A leucine on one of the target's helices, close to a phenylalanine and a pair of threonines, lies in the middle of the surface studied here. The target is a bacterial PEP-utilising enzyme mobile domain-containing protein, and the binder is a 69-residue minibinder that meets it with two helices. Every structure and every change in binding described here is computed, not measured.

Target sequence: MGVAGSPGTVKGTARVILDPTDPYALEPGDILVAPLTDPSWTPLFLTAGAVVVDVGGQRSHAVIVSRELGLPCVISVTDGTKRITDGSEIEVNGSTGEVRIL

Starting binder sequence: SSLKEEVEELMLREEIYFLRELRREIKRFRERAKSEEEFKYLYSLAIKNFIEFYNEHYDELEEYLKENQ

That leucine is the target's L46, and at the start the binder's L19, L22, R23 and F50 surround it. The binder's first helix also reaches the target's H61, I64 and E68, while its second lies along the target's P23, Y24 and P28. All mutations are in the binder, and each mutant is built from, and compared with, the best design so far, initially the starting sequence.

Does predicted binding rise after R23I and Y54Q?

Result: No, it falls sharply. The binder's R23 hydrogen-bonds to the backbone of the target's F45, L46 and A48, which an isoleucine side chain cannot do, and its Y54 rests against the target's T42. The mutant cannot be placed confidently on the target, and the two mutations' effects cannot be separated.

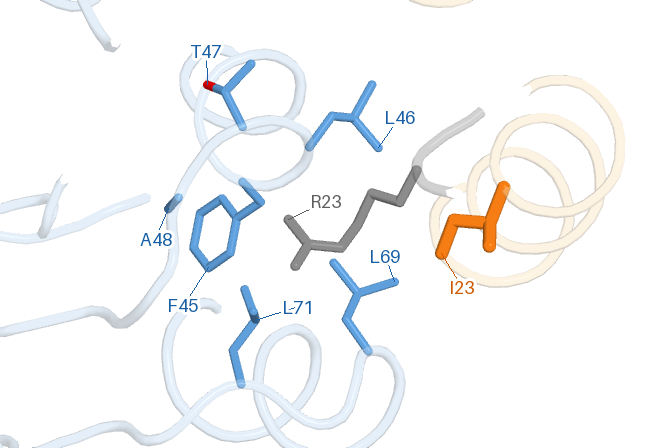
R23I beside the target's F45, L46, A48, L69 and L71, with the old side chain gray, the new one orange and the target's residues blue. Here and below, any dashes link polar atoms that lie close in one sampled model; the text counts only contacts that most of the models share.

What is the predicted effect of L12S and K40R on binding?

Result: Negative. The binder's L12 leans on the target's I64, while its K40 only grazes the target's E27. A small, polar serine may give up useful nonpolar contact, but the mutant's position is uncertain and either mutation could be responsible.

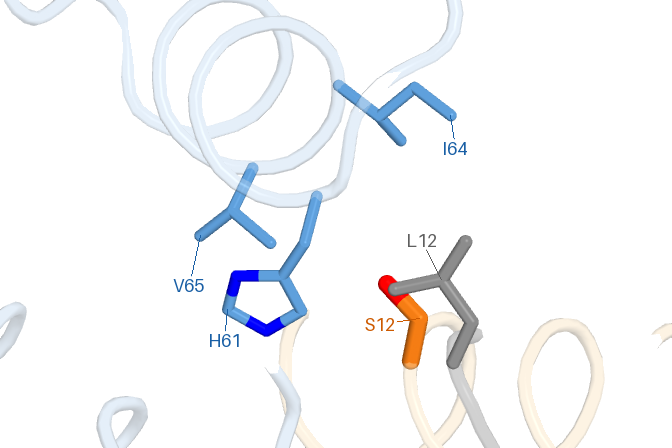
L12S near the target's H61, I64 and V65.

Could you check whether L19F and K40M give the target a stronger predicted partner than the best design so far?

Result: No, a much weaker one. The binder's L19 nestles among the target's T42, F45, L46 and L69. A rigid aromatic ring may be too bulky there, though no reliable complex emerges to show it, and K40M could contribute.

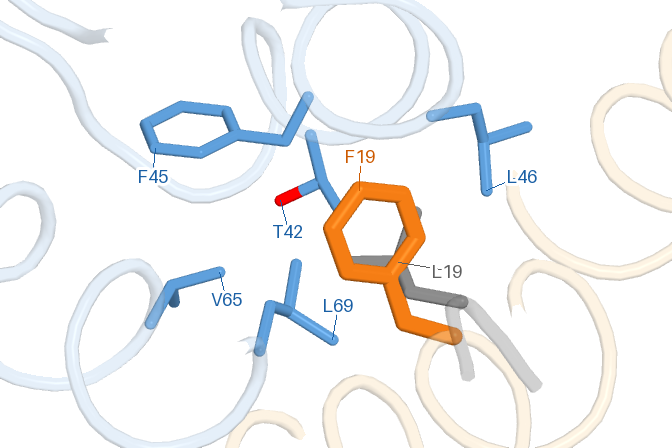
L19F among the target's T42, F45, L46, V65 and L69.

Is binding expected to rise after R23H?

Result: No, it drops steeply, leaving no dependable model of the complex. Besides making hydrogen bonds, the binder's arginine lies against the target's L46, L69 and L71. Histidine's short, polar ring probably matches neither its reach nor its nonpolar contact.

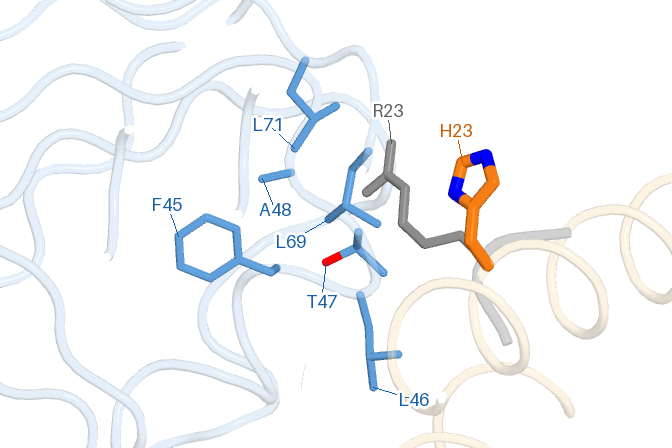
R23H, laid onto the earlier design's pose, with the target's F45, L46, A48, L69 and L71.

How do R20Y and R23M affect modelled binding?

Result: Negatively. The binder's R20 forms a salt bridge with the target's E68 and a hydrogen bond to its backbone. Tyrosine cannot supply that charge, and methionine cannot replace the hydrogen bonds of the binder's R23. Either loss might matter, and the mutant's placement is unresolved.

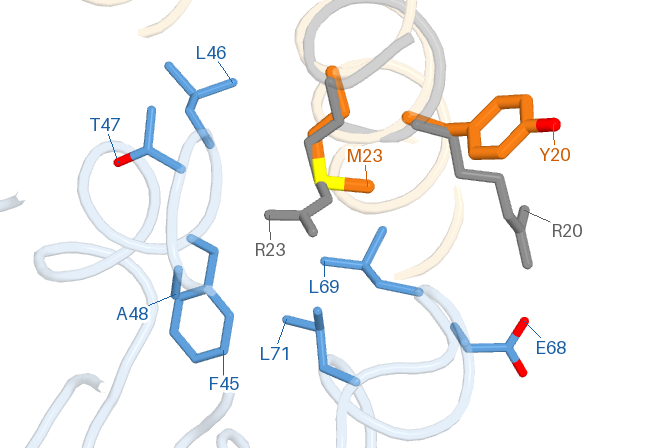
R23M and R20Y, laid onto the earlier design's pose, with the target's F45, L46, E68, L69 and L71.

Do F39M and I47R make a stronger predicted partner for the target?

Result: No, a far weaker one, with no trustworthy docked arrangement. The binder's F39 sits on the target's P28, and its I47 on the target's Y24. Both are nonpolar contacts, so losing the ring or introducing a charge could each be costly.

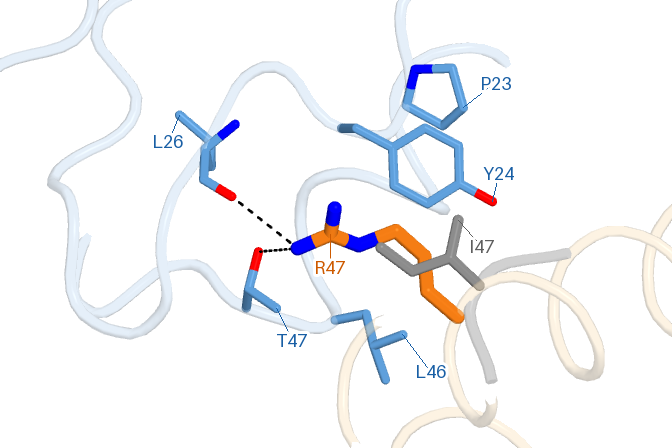
I47R near the target's P23, Y24, L26, L46 and T47.

Does computed binding rise after L19R?

Result: No, it falls a long way, and the binder finds no clear position. Arginine replaces a leucine enclosed by the target's T42, F45, L46 and L69. Burying a long, charged side chain among these mostly nonpolar neighbors is the likely penalty.

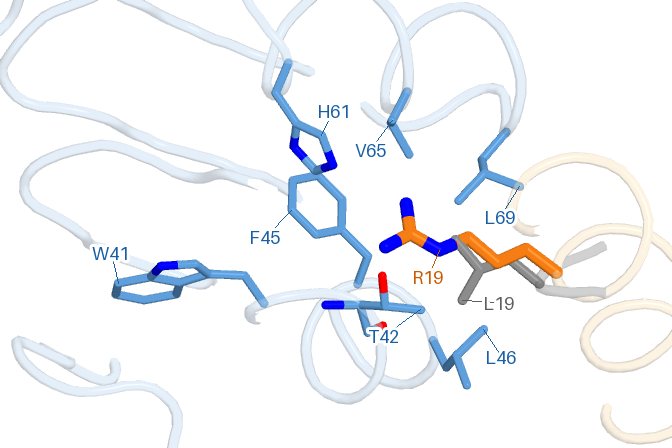
L19R among the target's T42, F45, L46, H61, V65 and L69.

What effect does L22K have on predicted binding?

Result: Positive, and large. Like the leucine before it, the lysine touches the target's L46, presumably with its hydrocarbon stem while its charge stays in water. The binder's Y43 and F50 lose their contacts with the target's T47 and P43, respectively, so the contacts do not explain the gain. L22K is carried forward in the new best design so far.

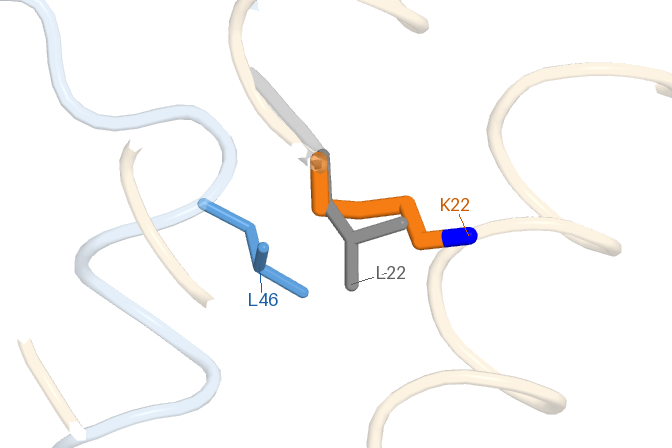
L22K beside the target's L46.

Could you check whether I16K and I26S yield a stronger partner in the model?

Result: No, a much weaker one, whose pose is in doubt. The binder's I16 lies against the target's E68, and its I26 brushes the target's L46 and T47. A lysine might seem suited to a neighboring glutamate, but making both isoleucines polar may sacrifice more than any charge pairing returns.

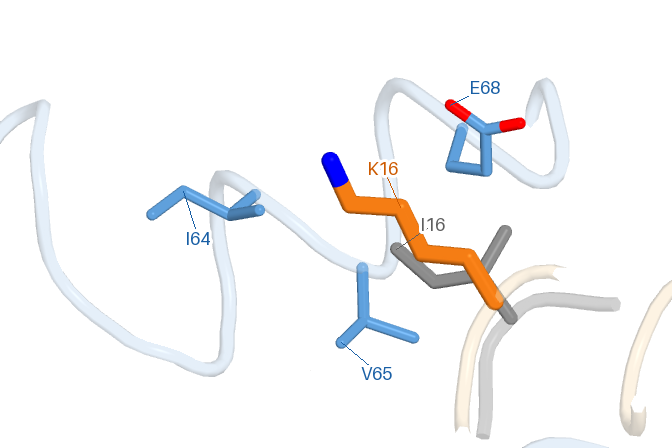
I16K near the target's I64, V65 and E68.

Does predicted binding rise after L19I and Y54F?

Result: No, it stays about flat. The binder's I19 keeps the leucine's contacts with the target's T42, F45, L46 and L69, and its F54 still meets the target's T42. Both mutations roughly preserve size and shape, and the tyrosine's hydroxyl appears dispensable. Neither is kept.

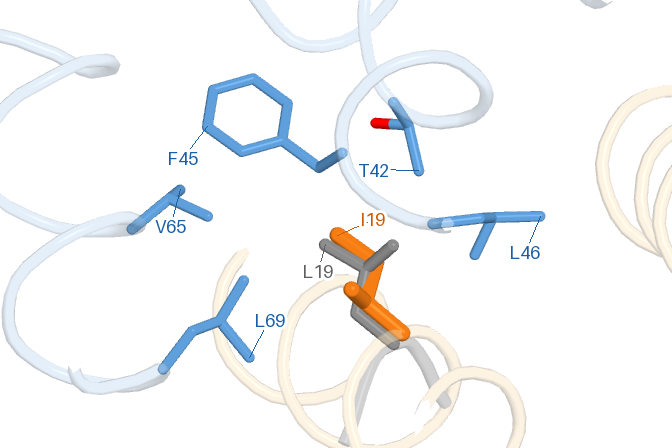
L19I among the target's T42, F45, L46, V65 and L69.

What is the expected effect of K48Q on binding?

Result: Neutral. Lysine and glutamine alike only skim the target's Y24, which suggests that this binder position is peripheral. The binder's I47 picks up a contact with the target's P23 to no evident benefit, and K48 stays.

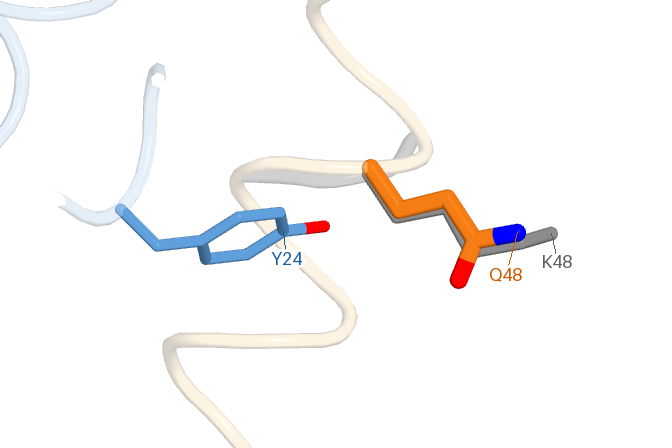
K48Q beside the target's Y24.

Do L19A and I51F give the target a stronger modelled partner?

Result: No, a far weaker one. The binder's A19 reaches only the target's L69, giving up T42, F45 and L46, while its F51 touches the target's P23 and P43 as isoleucine did. New contacts elsewhere, including a hydrogen bond from the binder's Y54 to the backbone of the target's P39, do not compensate. The cause could be the space left by alanine, the bulk of phenylalanine, or their combination.

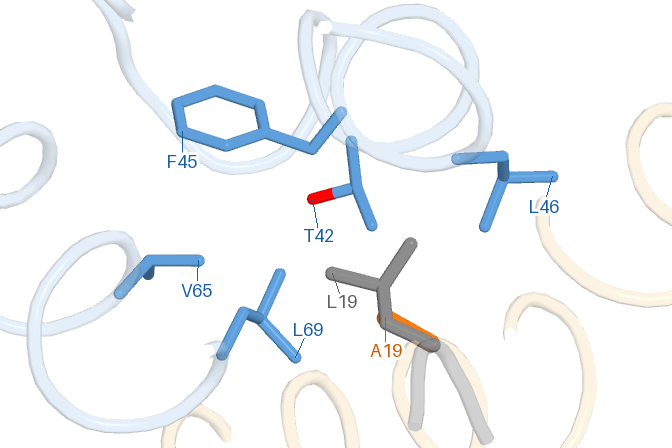
L19A among the target's T42, F45, L46, V65 and L69.

Is binding predicted to rise after I51M?

Result: No, it holds roughly level. Flexible, nonpolar methionine covers the target's P23 and P43 much as isoleucine does. The same extra contacts appear elsewhere as in the previous mutant, again without improvement, and I51 stays.

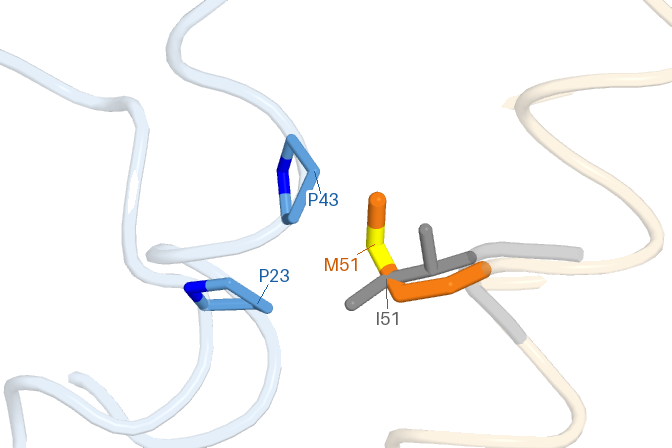
I51M against the target's P23 and P43.

What do Y54M and Y58R do for computed binding?

Result: Positive. Yet the binder's M54 gives up the tyrosine's contact with the target's T42, position 58 has no lasting target contact before or after, and the binder's L12 leaves the target's I64. The contacts offer no explanation, and neither mutation can be credited alone. Both join L22K in the best design so far.

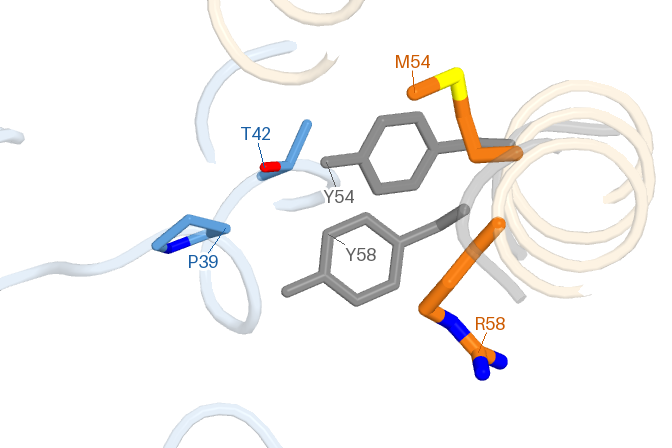
Y54M and Y58R, with the target's P39 and T42.

Could you check whether S44N makes a stronger predicted partner?

Result: No, a weaker one. Serine and asparagine both touch the target's Y24, so no lost contact accounts for the decline. The larger amide may fit less comfortably against the ring, or may suit the binder's helix less well.

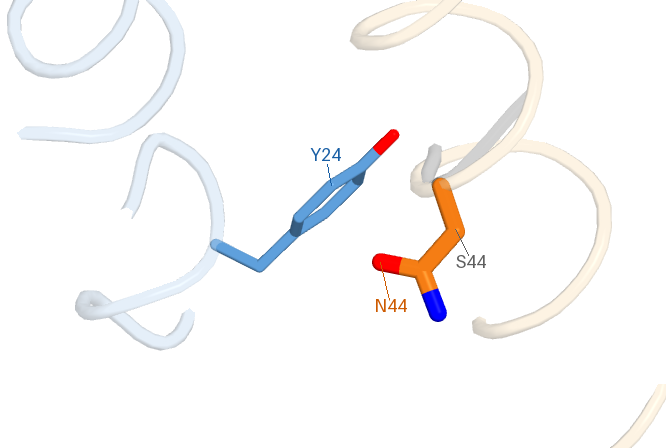
S44N beside the target's Y24.

Does modelled binding rise after I47V and F50L?

Result: No, it falls heavily. The binder's V47 keeps the target's Y24 and L46 and adds P23, while its L50 keeps the target's T42 and L46 and adds P43. Further contacts form elsewhere, including a hydrogen bond between the binder's Y43 and the target's T47. Both side chains shrink, so they may touch more neighbors yet fill the space less well.

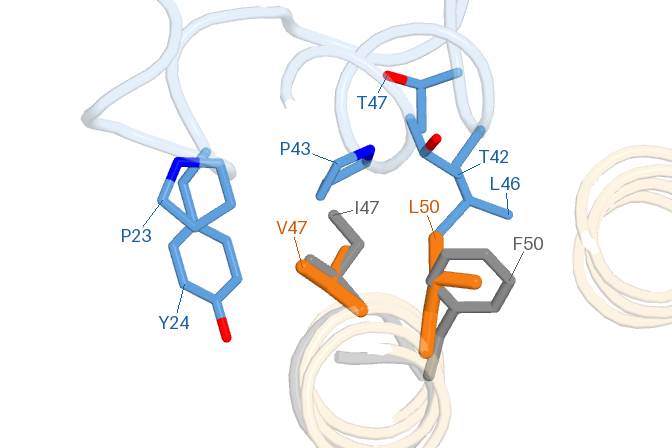
I47V and F50L against the target's P23, Y24, T42, P43 and L46.

What is the predicted effect of L19K on binding?

Result: Negative, and strongly so, with no convincing bound structure. Like arginine earlier, lysine brings a charge to the target's patch of T42, F45, L46 and L69. The same residue is favored at the binder's position 22, probably because its charged tip can reach water there.

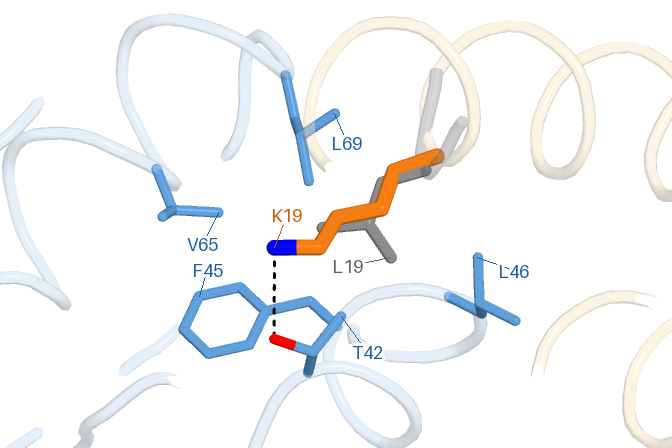
L19K among the target's T42, F45, L46, V65 and L69.

Do L19A and F50Y give the target a stronger partner in the prediction?

Result: Yes, a stronger one. The binder's A19 again touches only the target's L69, while its Y50 keeps the target's T42 and L46 and adds P43. The binder's I26 now settles on the target's L46, and its E15 trades a close contact with the target's H61 for one with P39, while still hydrogen-bonding to H61.

Alanine at 19 was part of a much weaker mutant earlier, so its effect seems to depend on its surroundings. The larger tyrosine may use room that alanine frees, though F50Y is not tested alone. Both mutations are carried forward.

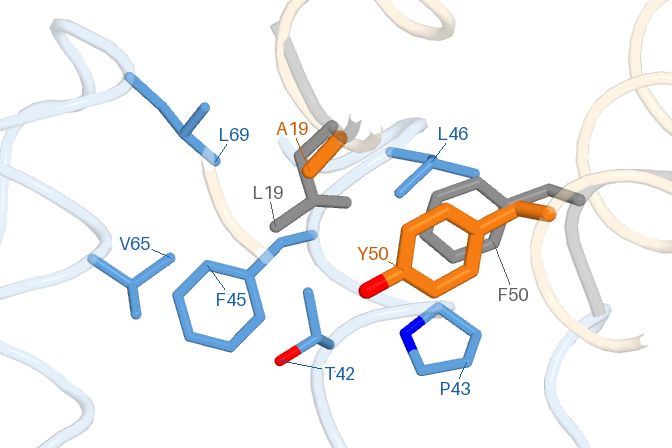
L19A and F50Y with the target's T42, P43, F45, L46 and L69.

Does predicted binding rise after R23I and E37R?

Result: No, it stays about the same. The binder's I23 still touches the target's L46 and L69 but loses L71 and the backbone hydrogen bonds to F45 and A48. The binder's I47 also slips off the target's L46, and position 37 makes no sustained target contact with either side chain. Unless E37R offsets a loss, nonpolar contact at 23 seems enough in this design, unlike in the first mutant, which paired R23I with Y54Q. Neither mutation is kept.

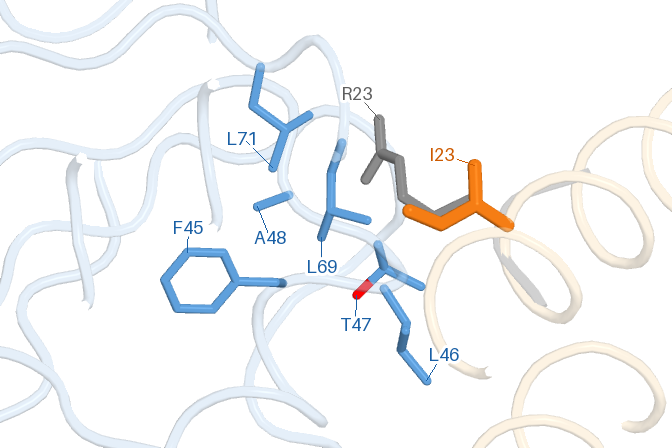
R23I with the target's F45, L46, A48, L69 and L71.

The best design overall carries L19A, L22K, F50Y, Y54M and Y58R. It is predicted to bind far better than the starting design, and its interface is modelled with confidence.

Final binder sequence: SSLKEEVEELMLREEIYFAREKRREIKRFRERAKSEEEFKYLYSLAIKNYIEFMNEHRDELEEYLKENQ

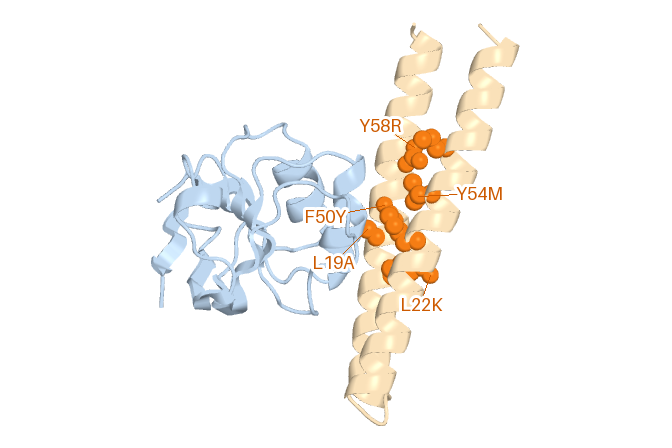
The final complex, with the target pale blue, the binder pale orange and the side chains that differ from the start as orange spheres.

The predictions favor a binder that encloses the target's L46 with hydrocarbon, supplied here by K22, R23, I26, I47 and Y50. Lysine at binder position 22 gives the clearest single gain. Position 19 suits a modest nonpolar side chain: leucine, isoleucine or, alongside Y50, alanine. Position 50 appears to prefer an aromatic ring over the target's T42 and P43. Along the second helix, the binder's F39, Y43, I47 and I51 cover the target's P28, Y24 and P23, with a small serine at 44 and methionine tolerated at 51.

Polar contacts border this core. The binder's E15 hydrogen-bonds to the target's T42 and H61, and its R20 pairs with the target's E68, although neither is tested alone. The binder's R23 reaches the target's backbone at F45 and A48, bonds that the final design may be able to spare.

The predictions argue against a positive charge at binder position 19, histidine at 23 and asparagine at 44. They also disfavor shrinking 47 and 50 together, making 16 and 26 polar together, and combining alanine at 19 with phenylalanine at 51. Above all, they favor a good fit among neighboring side chains over simply adding contacts.